# A nanobody against a CULT domain: side-chain chemistry at the interface

The target, a CULT domain-containing protein from Desulfobacterales, poses a problem of mixed chemistry. Its binding site interleaves tryptophans and aliphatic side chains with histidines, an asparagine and exposed loop backbone. A binder has to cover the nonpolar surface while supplying partners for the polar groups it buries.

Target sequence: MLNSFVEDETEDNLSDQEEYIFCRQCHNMITTPAERIEVRGSHRHTFANPHGIVFEIGCFRTVKGCGHAGPVSTDFSWFSGFSWRIAVCIKCLTHLGWLFASPDQGHFHGLILDRLITQ

Starting nanobody: QVQLQESGGGLVQAGGSLRLSCAASGTTSSSVLAGWYRQAPGKERELVAGIMGGGSTKYADSVKSRFTISRDNAKNTVYLQMNSLKPEDTAVYYCAALFQKEYYQEYWGQGTQVTVSS

Structure prediction before any mutation:
């Protein structure tokens, strides 16, 4: 009877260790890859602000490692129908992206990917 | 465009004090978040202190009770009062600020050297 070999899925559990996404500056945990979502058909988006600074962002459902700064704005929103607030690392205050919110479509974070580290 | 200029750095004996200033030009809006960061040679940049538009502050543990961040919105200036300075506070200090009216943009100063001799 090899119940222990067939019933032992600890190797699968060990191989299923979750990756985490950290603030590049201070290594505070920000979110996980499991929280990635697509918005407007893509997880990743490349946008420029009005000053011509280019950001590559990833969209995430749940982000627990960010705080938010400043008032809600709709000015130059990259996602039609969403307002935004600036999102920062709660530990080191590095600007990590934006919280996008809509009354009708919920909310998500757009996080600047080169300011994050996945491991 | 928005520019941040640090001042107030210099050489000081251990136990002494310095006051750093970060003046913003090229905008009439106040920052929604401003902060002081420092970087010693061969080390990563670290947060020293931050202040939000509403007045909330945050400090690194290594400077808590010795340093005070404050702001003067009329002068669009952020200050760092540094008391009881130690040699390990020696670094280039950088000001950073976020201005919502500048549309998803973070601004940095050029840095000011603080040297604490023992």
């Amino acid at each position: 009877m090899l119940n222990s070999f067939v019933e032992d899925e600890t190797e699968d559990n060990l191989s299923d260790q979750e990756e985490y996404i950290f603030c590049r500056q201070c290594h505070n945990m920000i979110t996980t890859p499991a929280e990635r979502i697509e918005v407007r058909g893509s997880h990743r988006h490349t946008f420029a602000n009005p000053h011509g600074i280019v950001f590559e962002i990833g969209c995430f459902r749940t982000v627990k490692g960010c705080g938010h700064a400043g008032p809600v704005s709709t000015d130059f929103s990259w996602f039609s129908g969403f307002s935004w607030r600036i999102a920062v690392c709660i530990k080191c205050l590095t600007h990590l992206g934006w919280l996008f919110a809509s009354p009708d479509q919920g909310h998500f974070h757009g996080l600047i990917l080169d300011r994050l580290i996945t491991q | 465009q928005v520019q941040l200029q640090e001042s107030g750095g210099g050489l000081v004996q251990a136990g002494g004090s310095l006051r750093l200033s970060c003046a913003a030009s090229g905008t009439t809006s106040s920052s929604v978040l401003a902060g002081w960061y420092r970087q010693a040679p061969g080390k990563e940049r670290e947060l020293v202190a931050g202040i939000m538009g509403g007045g909330s502050t945050k400090y690194a543990d290594s400077v808590k009770s010795r340093f005070t961040i404050s702001r003067d919105n009329a002068k669009n200036t952020v200050y760092l009062q540094m008391n009881s300075l130690k040699p390990e506070d020696t670094a280039v200090y950088y000001c950073a600020a976020l201005f919502q009216k500048e549309y998803y943009q973070e601004y940095w100063g050029q840095g000011t050297q603080v040297t604490v001799s023992s």

All structures and outcomes here are predictions from a structural model, and none has been measured. Residues are numbered sequentially along each chain, not by an antibody scheme. Each candidate is made from the best design so far and compared with it, and mutations always refer to the binder.

## The CDR1 edge and the CDR3 tip

Predicted binding after V32A+L33F is reduced. Binder V32 rests against target G70, whereas alanine only grazes that area. Binder L33 spans target V88 and L93, but phenylalanine keeps only L93. Either loss of nonpolar contact could be responsible, and a new hydrogen bond from binder Y37 to the target L93 backbone apparently does not compensate.

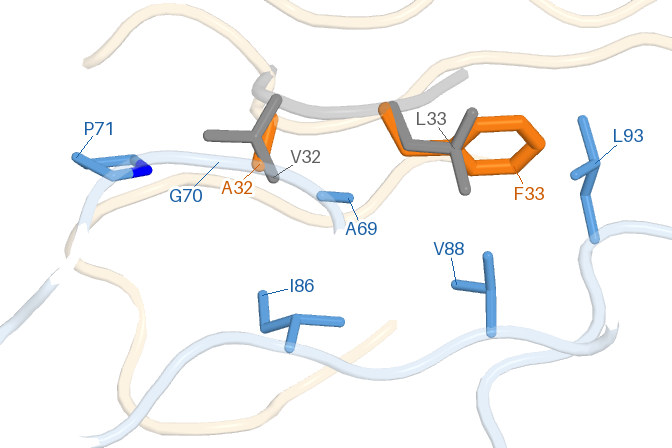
V32A+L33F near target G70, V88 and L93, with old side chains in gray, new ones in orange and target residues in blue. These views use one predicted model apiece and draw its polar contacts as dashes; a bond that most other predictions lack is treated as absent in the text.

G50L+Y103F is predicted to strongly disfavor complex formation, and the model finds no reliable binding arrangement. Binder G50, in CDR2, lies at the edge of target L93, where a leucine may not fit. Binder Y103, in CDR3, lies against target P50, D75 and F76, and phenylalanine removes its hydroxyl. The two effects cannot be separated.

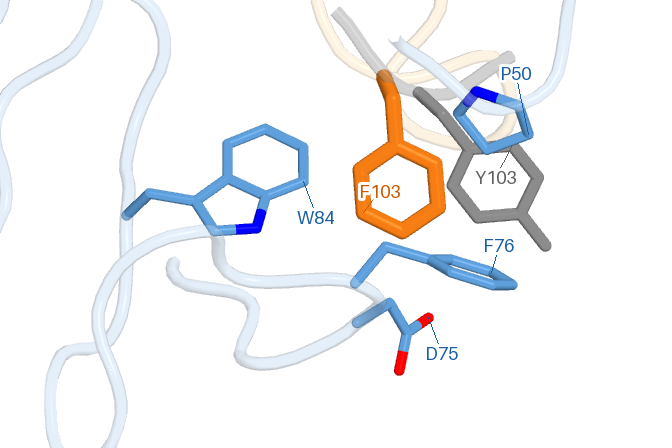
Y103F, overlaid on the earlier design's pose, with target P50, D75, F76 and W84.

V32Y+E102D is likely a setback for predicted binding. The tyrosine extends the contact at target G70 to A69 and I86. The shorter acid at binder position 102 still hydrogen-bonds to target H51, but the backbone bond to that residue disappears. That loss may outweigh the added surface, although neither mutation is tested alone.

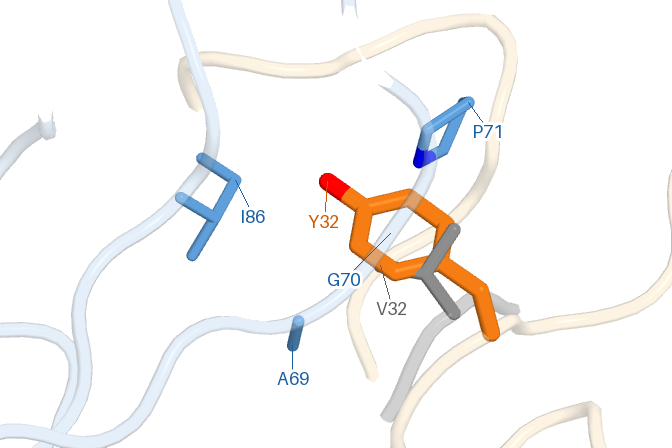
V32Y beside target A69, G70, P71 and I86.

## The tryptophan pocket and its surroundings

In the model, Y104S seems to enhance affinity. Binder Y104 sits among target W78, W84 and W98, hydrogen-bonding to W84 and the F76 backbone. Serine gives this up, instead touching target I86 and bonding to H95 and, through its backbone, N49. The neighboring binder Y103 now occupies the tryptophan pocket, reaching target F100 and bonding to the W78 backbone. The small residue plausibly lets the loop seat a better-placed tyrosine. Y104S is carried forward.

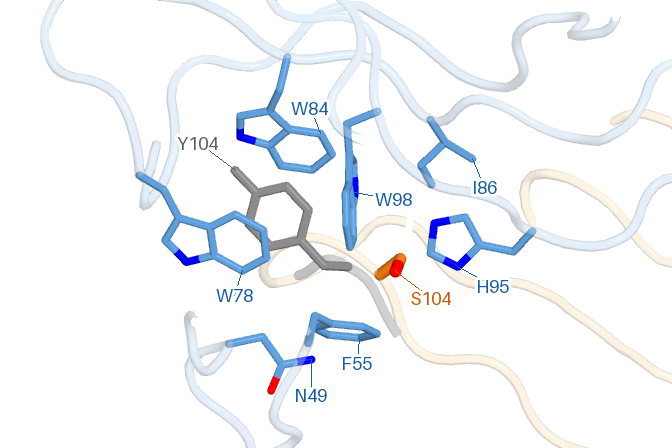
Y104S with target N49, W78, W84, H95 and W98.

One would expect the Y103V+E106L variant to bind far more weakly than the best design so far, and its placement on the target is uncertain. Valine has neither the ring nor the hydroxyl that binder Y103 brings to the pocket. Leucine cannot keep the salt bridge between binder E106 and target R115. Both losses are credible causes.

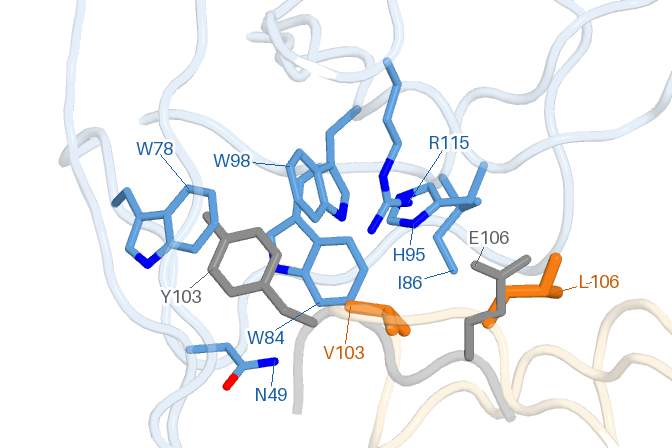
Y103V+E106L, overlaid on the earlier design's pose, with target W78, W84, W98 and R115.

With Q100N, the modelled binder holds the target more firmly. Glutamine contacts target P71, W84 and I86 and hydrogen-bonds to the P71 backbone. Asparagine, one methylene shorter, loses that bond but stays against P71 and W84, while binder Y103 gains a backbone bond to target W98. The shorter amide may let the loop settle better into the pocket. Q100N is kept.

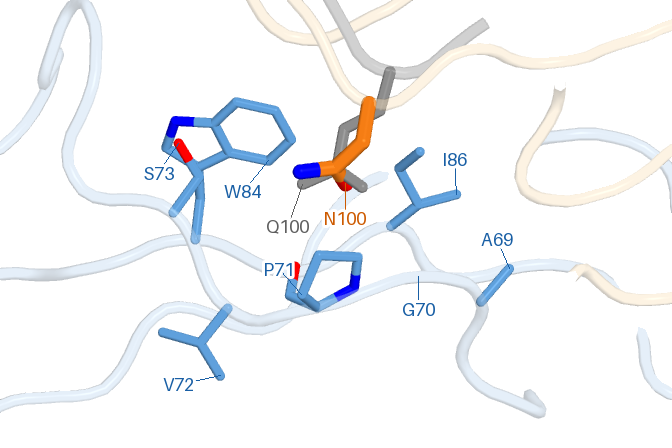
Q100N with target P71, W84 and I86.

Predicted binding after L33A is reduced. Leucine covers target V88 and L93, whereas alanine makes no lasting contact. Binder L47 and K58 also lose touch with target L93. This single mutation suggests that position 33 supports a small hydrophobic cluster and needs more than a methyl group to do so.

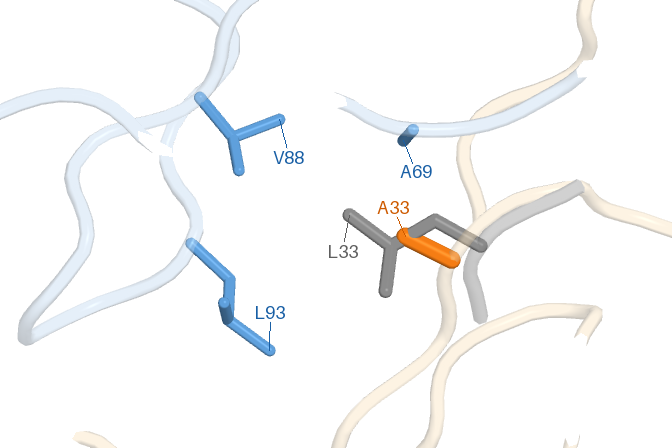
L33A with target A69, V88 and L93.

Y103D is predicted to strongly disfavor complex formation. Tyrosine fills the pocket lined by target F76, W78, W84, W98 and F100, with hydrogen bonds to the F76 and W78 backbone. Aspartate lies outside it, bonding to target N49 and H51, and binder E102 loses its hold on H51. A small, charged side chain is presumably too costly to bury among aromatic rings and cannot replace the lost surface.

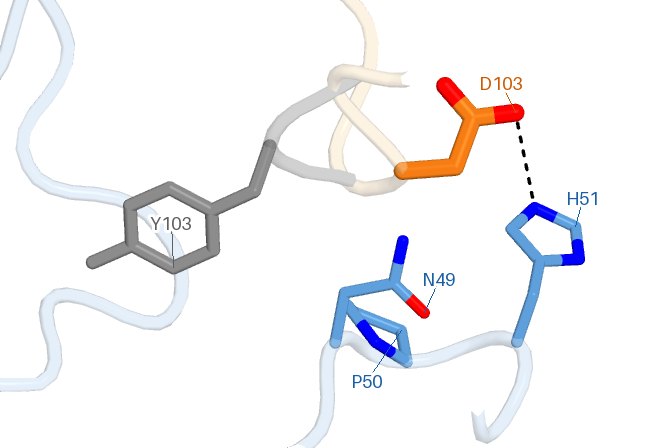
Y103D with target N49, P50 and H51, the old binder overlaid on the new pose.

## The I90 and H51 loops

K58M+F99L is likely a major setback for predicted binding. Binder K58, in CDR2, hydrogen-bonds to the target I90 backbone and lies along K91 and L93. Methionine has no side-chain donor and retains only the L93 contact. Binder position 99 merely brushes target I86 with either residue. The contacts point to the lysine, but an effect of F99L on loop shape remains possible.

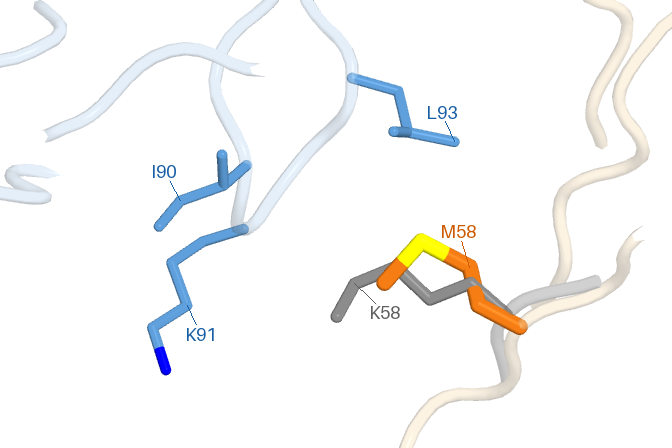
K58M with target I90, K91 and L93.

In the model, Q105I+Y107F seems to leave affinity intact. Binder Q105 hydrogen-bonds to target N49 and touches I53, while isoleucine leans on H51 instead. Binder position 107 goes from marginal contact with H51 to no persistent contact. Binder K101 gains a backbone bond to target H51 as E102 loses its own bond there, and Y103 loses its bond to target W98. Gains and losses may cancel, and the pair is not adopted.

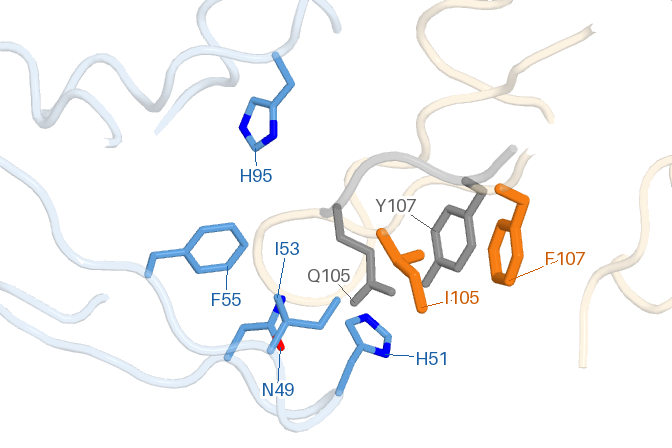
Q105I+Y107F with target N49, H51 and I53.

One would expect the E102P+Q105L variant to bind more tightly than the best design so far. Proline gives up the glutamate's contact and hydrogen bond with target H51, keeps P50 and F76, and adds W84. Leucine trades the glutamine's bond to target N49 for contact with H51, which also gains a bond from the binder K101 backbone. Nonpolar side chains may suit these ring surfaces, but neither mutation can be credited alone. Both are carried forward.

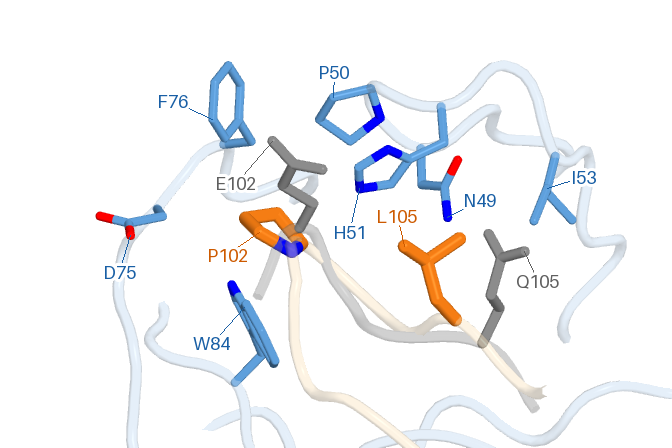
E102P+Q105L with target N49, P50, H51, F76 and W84.

## CDR3 along W84 and I86

With S29L+Y103N, the modelled binder holds the target less firmly. Binder position 29, in CDR1, stays clear of the target with either residue. Asparagine at 103 touches only target N49 and P50, abandoning the tyrosine's aromatic contacts and backbone partners. The vacated pocket is the likelier cause, even though binder S104 picks up a hydrogen bond to target W98.

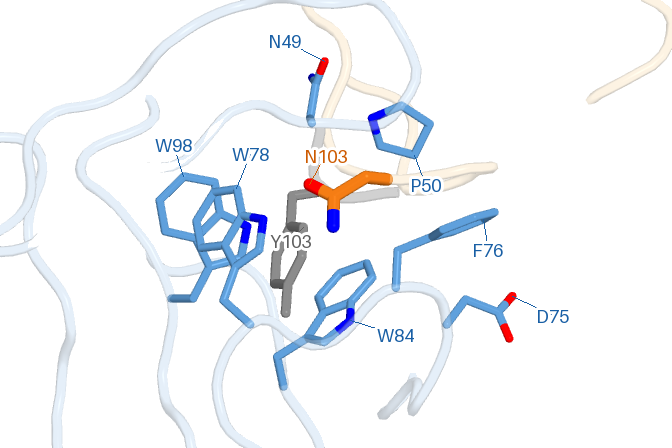
Y103N with target N49, P50, W78, W84 and W98.

Predicted binding after L98I is reduced. Binder L98, near the base of CDR3, lies against target I86 and H95. Isoleucine keeps only H95 here, and binder P102 loses target W84. Since the two side chains are isomers, the cost probably comes from shape, with branching next to the backbone disturbing the loop's fit.

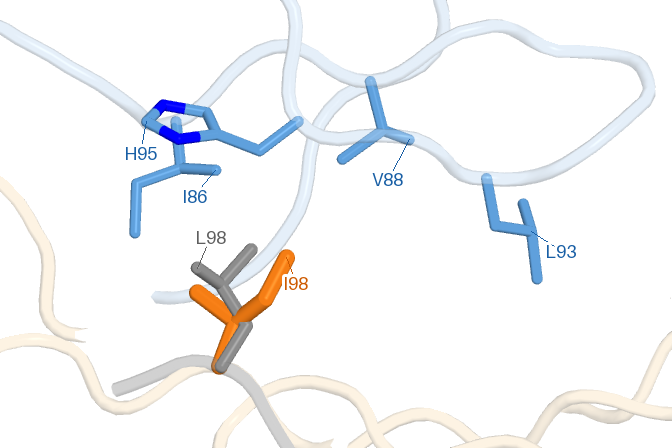
L98I with target I86, V88, L93 and H95.

L98I+Y103N is predicted to disfavor complex formation. Isoleucine retains both target I86 and H95 this time, so losing I86 is not an inevitable result of that mutation. Asparagine again sits by target N49 and P50, outside the pocket that tyrosine fills, and binder P102 again loses target W84. Because L98I is unfavorable by itself, the share due to Y103N is unclear.

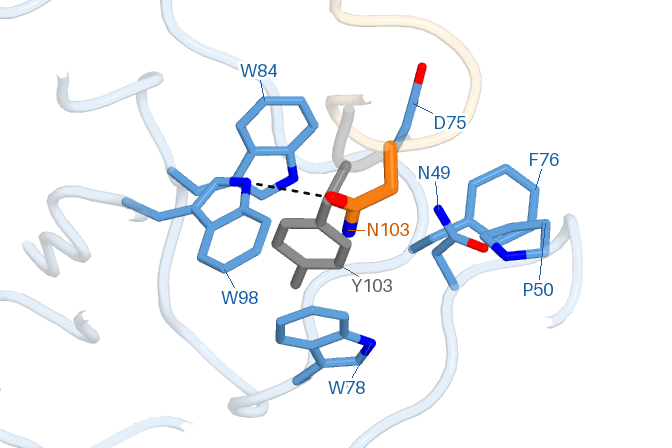
Y103N with target N49, P50, F76, W78, W84 and W98.

N100Q, which restores the starting residue, is likely a setback for predicted binding. Glutamine keeps the asparagine's contacts with target W84 and I86 and regains the hydrogen bond to the P71 backbone. However, binder K101 loses its bond to target H51, and binder P102 pulls away from target P50 and W84. As with the forward mutation, the longer amide appears to gain a local bond at the expense of the rest of the loop.

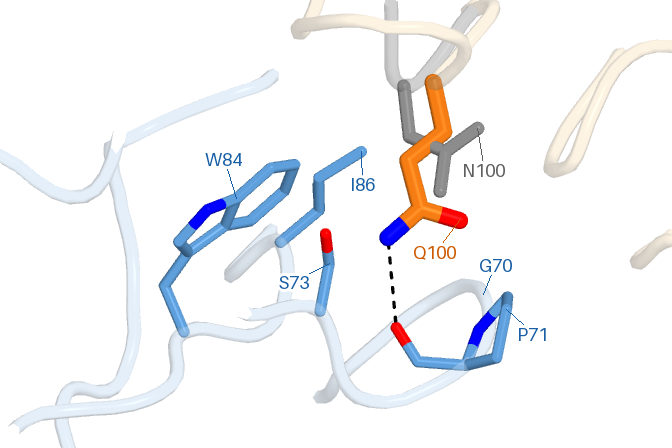
N100Q with target P71, W84 and I86.

## The CDR3 turn and its flanks

In the model, M52F+P102G seems to enhance affinity. Phenylalanine, in CDR2, contacts target A69 just as methionine does. Glycine gives up the proline's contacts with target P50, F76 and W84 and forms a backbone hydrogen bond to N49, while binder S104 loses its bond to target H95. Glycine may ease the turn beside binder Y103, but the contacts neither clearly explain the gain nor assign it to one mutation. Both are kept.

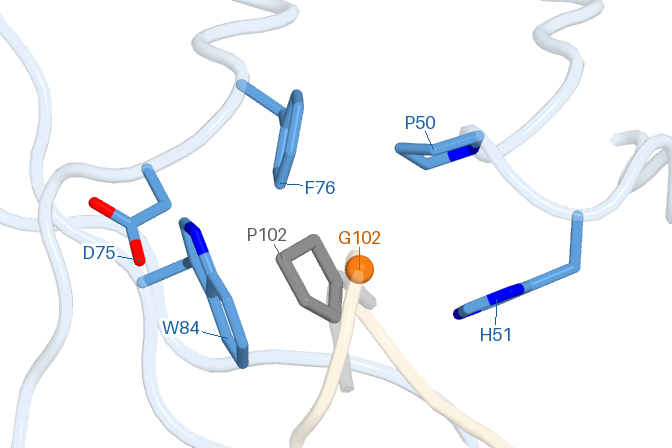
P102G with target P50, H51, F76 and W84.

One would expect the F99Y+S104R variant to bind more weakly than the best design so far. Binder position 99 still only skims target I86. Arginine keeps the serine's backbone bond to target N49, adds contact with F55 and hydrogen-bonds to H95, but it also brings a positive charge close to target R115. Repulsion or crowding may outweigh the new contacts, although F99Y could contribute.

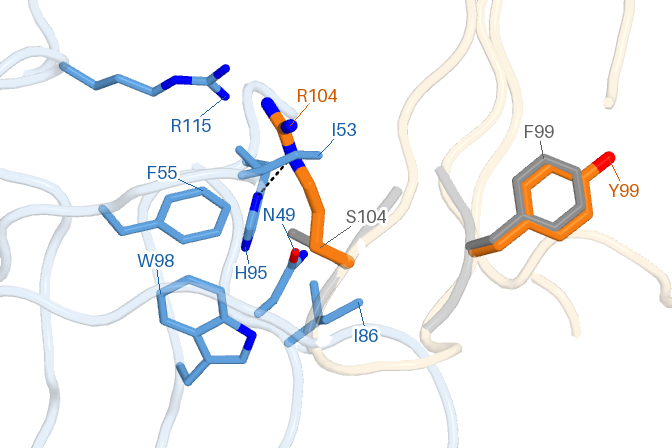
F99Y+S104R with target N49, F55, H95 and R115.

With L98P+Y103F, the modelled binder holds the target far less firmly, and no dependable complex emerges. Proline replaces the leucine that meets target I86 and H95, and it removes a backbone donor at the base of CDR3. Phenylalanine lacks the hydroxyl that tyrosine offers to the pocket's backbone. Both candidates containing Y103F fare badly, but each carries another potentially disruptive mutation, so the hydroxyl's value is not established.

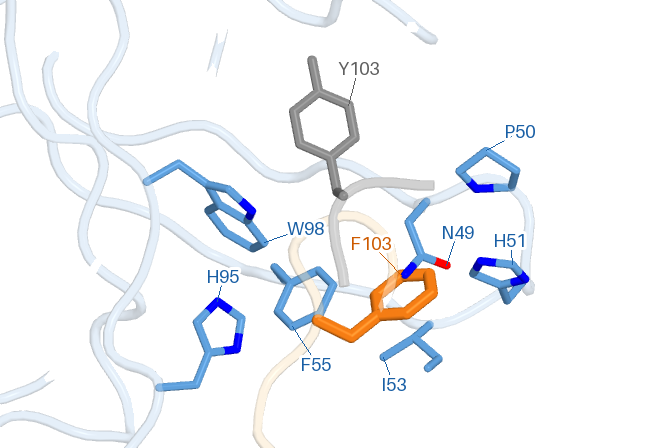
Y103F, overlaid on the earlier design's pose, with target N49, P50, H51 and W98.

Predicted binding after L33V+F99V is essentially unchanged. Valine at binder position 33 preserves the leucine's contact with target L93, which alanine does not. Valine at 99 remains at the margin of target I86, like the phenylalanine it replaces. Both positions appear to tolerate a smaller hydrophobic residue, but with no gain the pair is not adopted.

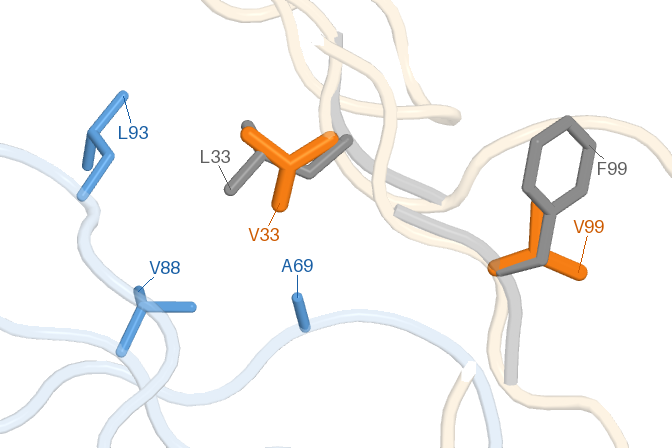
L33V+F99V with target A69, V88 and L93.

## The resulting complex

The best design overall carries M52F+Q100N+E102G+Y104S+Q105L, with position 102 reaching glycine by way of proline. It is predicted to bind far better than the starting nanobody, and its interface is modelled with confidence.

Final nanobody: QVQLQESGGGLVQAGGSLRLSCAASGTTSSSVLAGWYRQAPGKERELVAGIFGGGSTKYADSVKSRFTISRDNAKNTVYLQMNSLKPEDTAVYYCAALFNKGYSLEYWGQGTQVTVSS

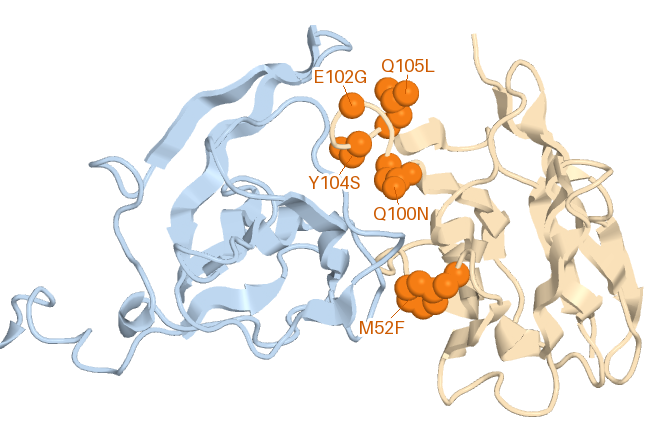
The final complex, with the target in pale blue, the binder in pale orange and side chains that differ from the start as orange spheres.

## What this target wants from a binder

The predictions favor a tyrosine at binder position 103, seated among target F76, W78, W84, W98 and F100 and hydrogen-bonded to the pocket's backbone. Its neighbors do best when compact: asparagine at 100, serine at 104 and, in combination with F52, glycine at 102. The binder backbone at 101, 102 and 104 supplies hydrogen bonds to target H51 and N49. Leucine is preferred to isoleucine at binder position 98, against target I86 and H95, and leucine at 105 fits against target H51.

A second patch centers on target L93. Here the predictions favor a medium-sized aliphatic residue, leucine or valine, at binder position 33, and retaining K58 with its bond to the target I90 backbone. Binder V32 and F52 cover the area around target A69. Framework residues Y37, R45 and L47 complete the contact at target Q25, C92 and L93, although none of them is varied.

The predictions argue against small or charged replacements for binder Y103, alanine at 33 and glutamine at 100. More tentatively, because the evidence comes from paired mutations, they also argue against bulk at binder position 50, proline at 98 and a positive charge near target R115. Added contacts do not reliably help at this site, and smaller side chains are often favored where they appear to let the CDR3 loop seat its tyrosine.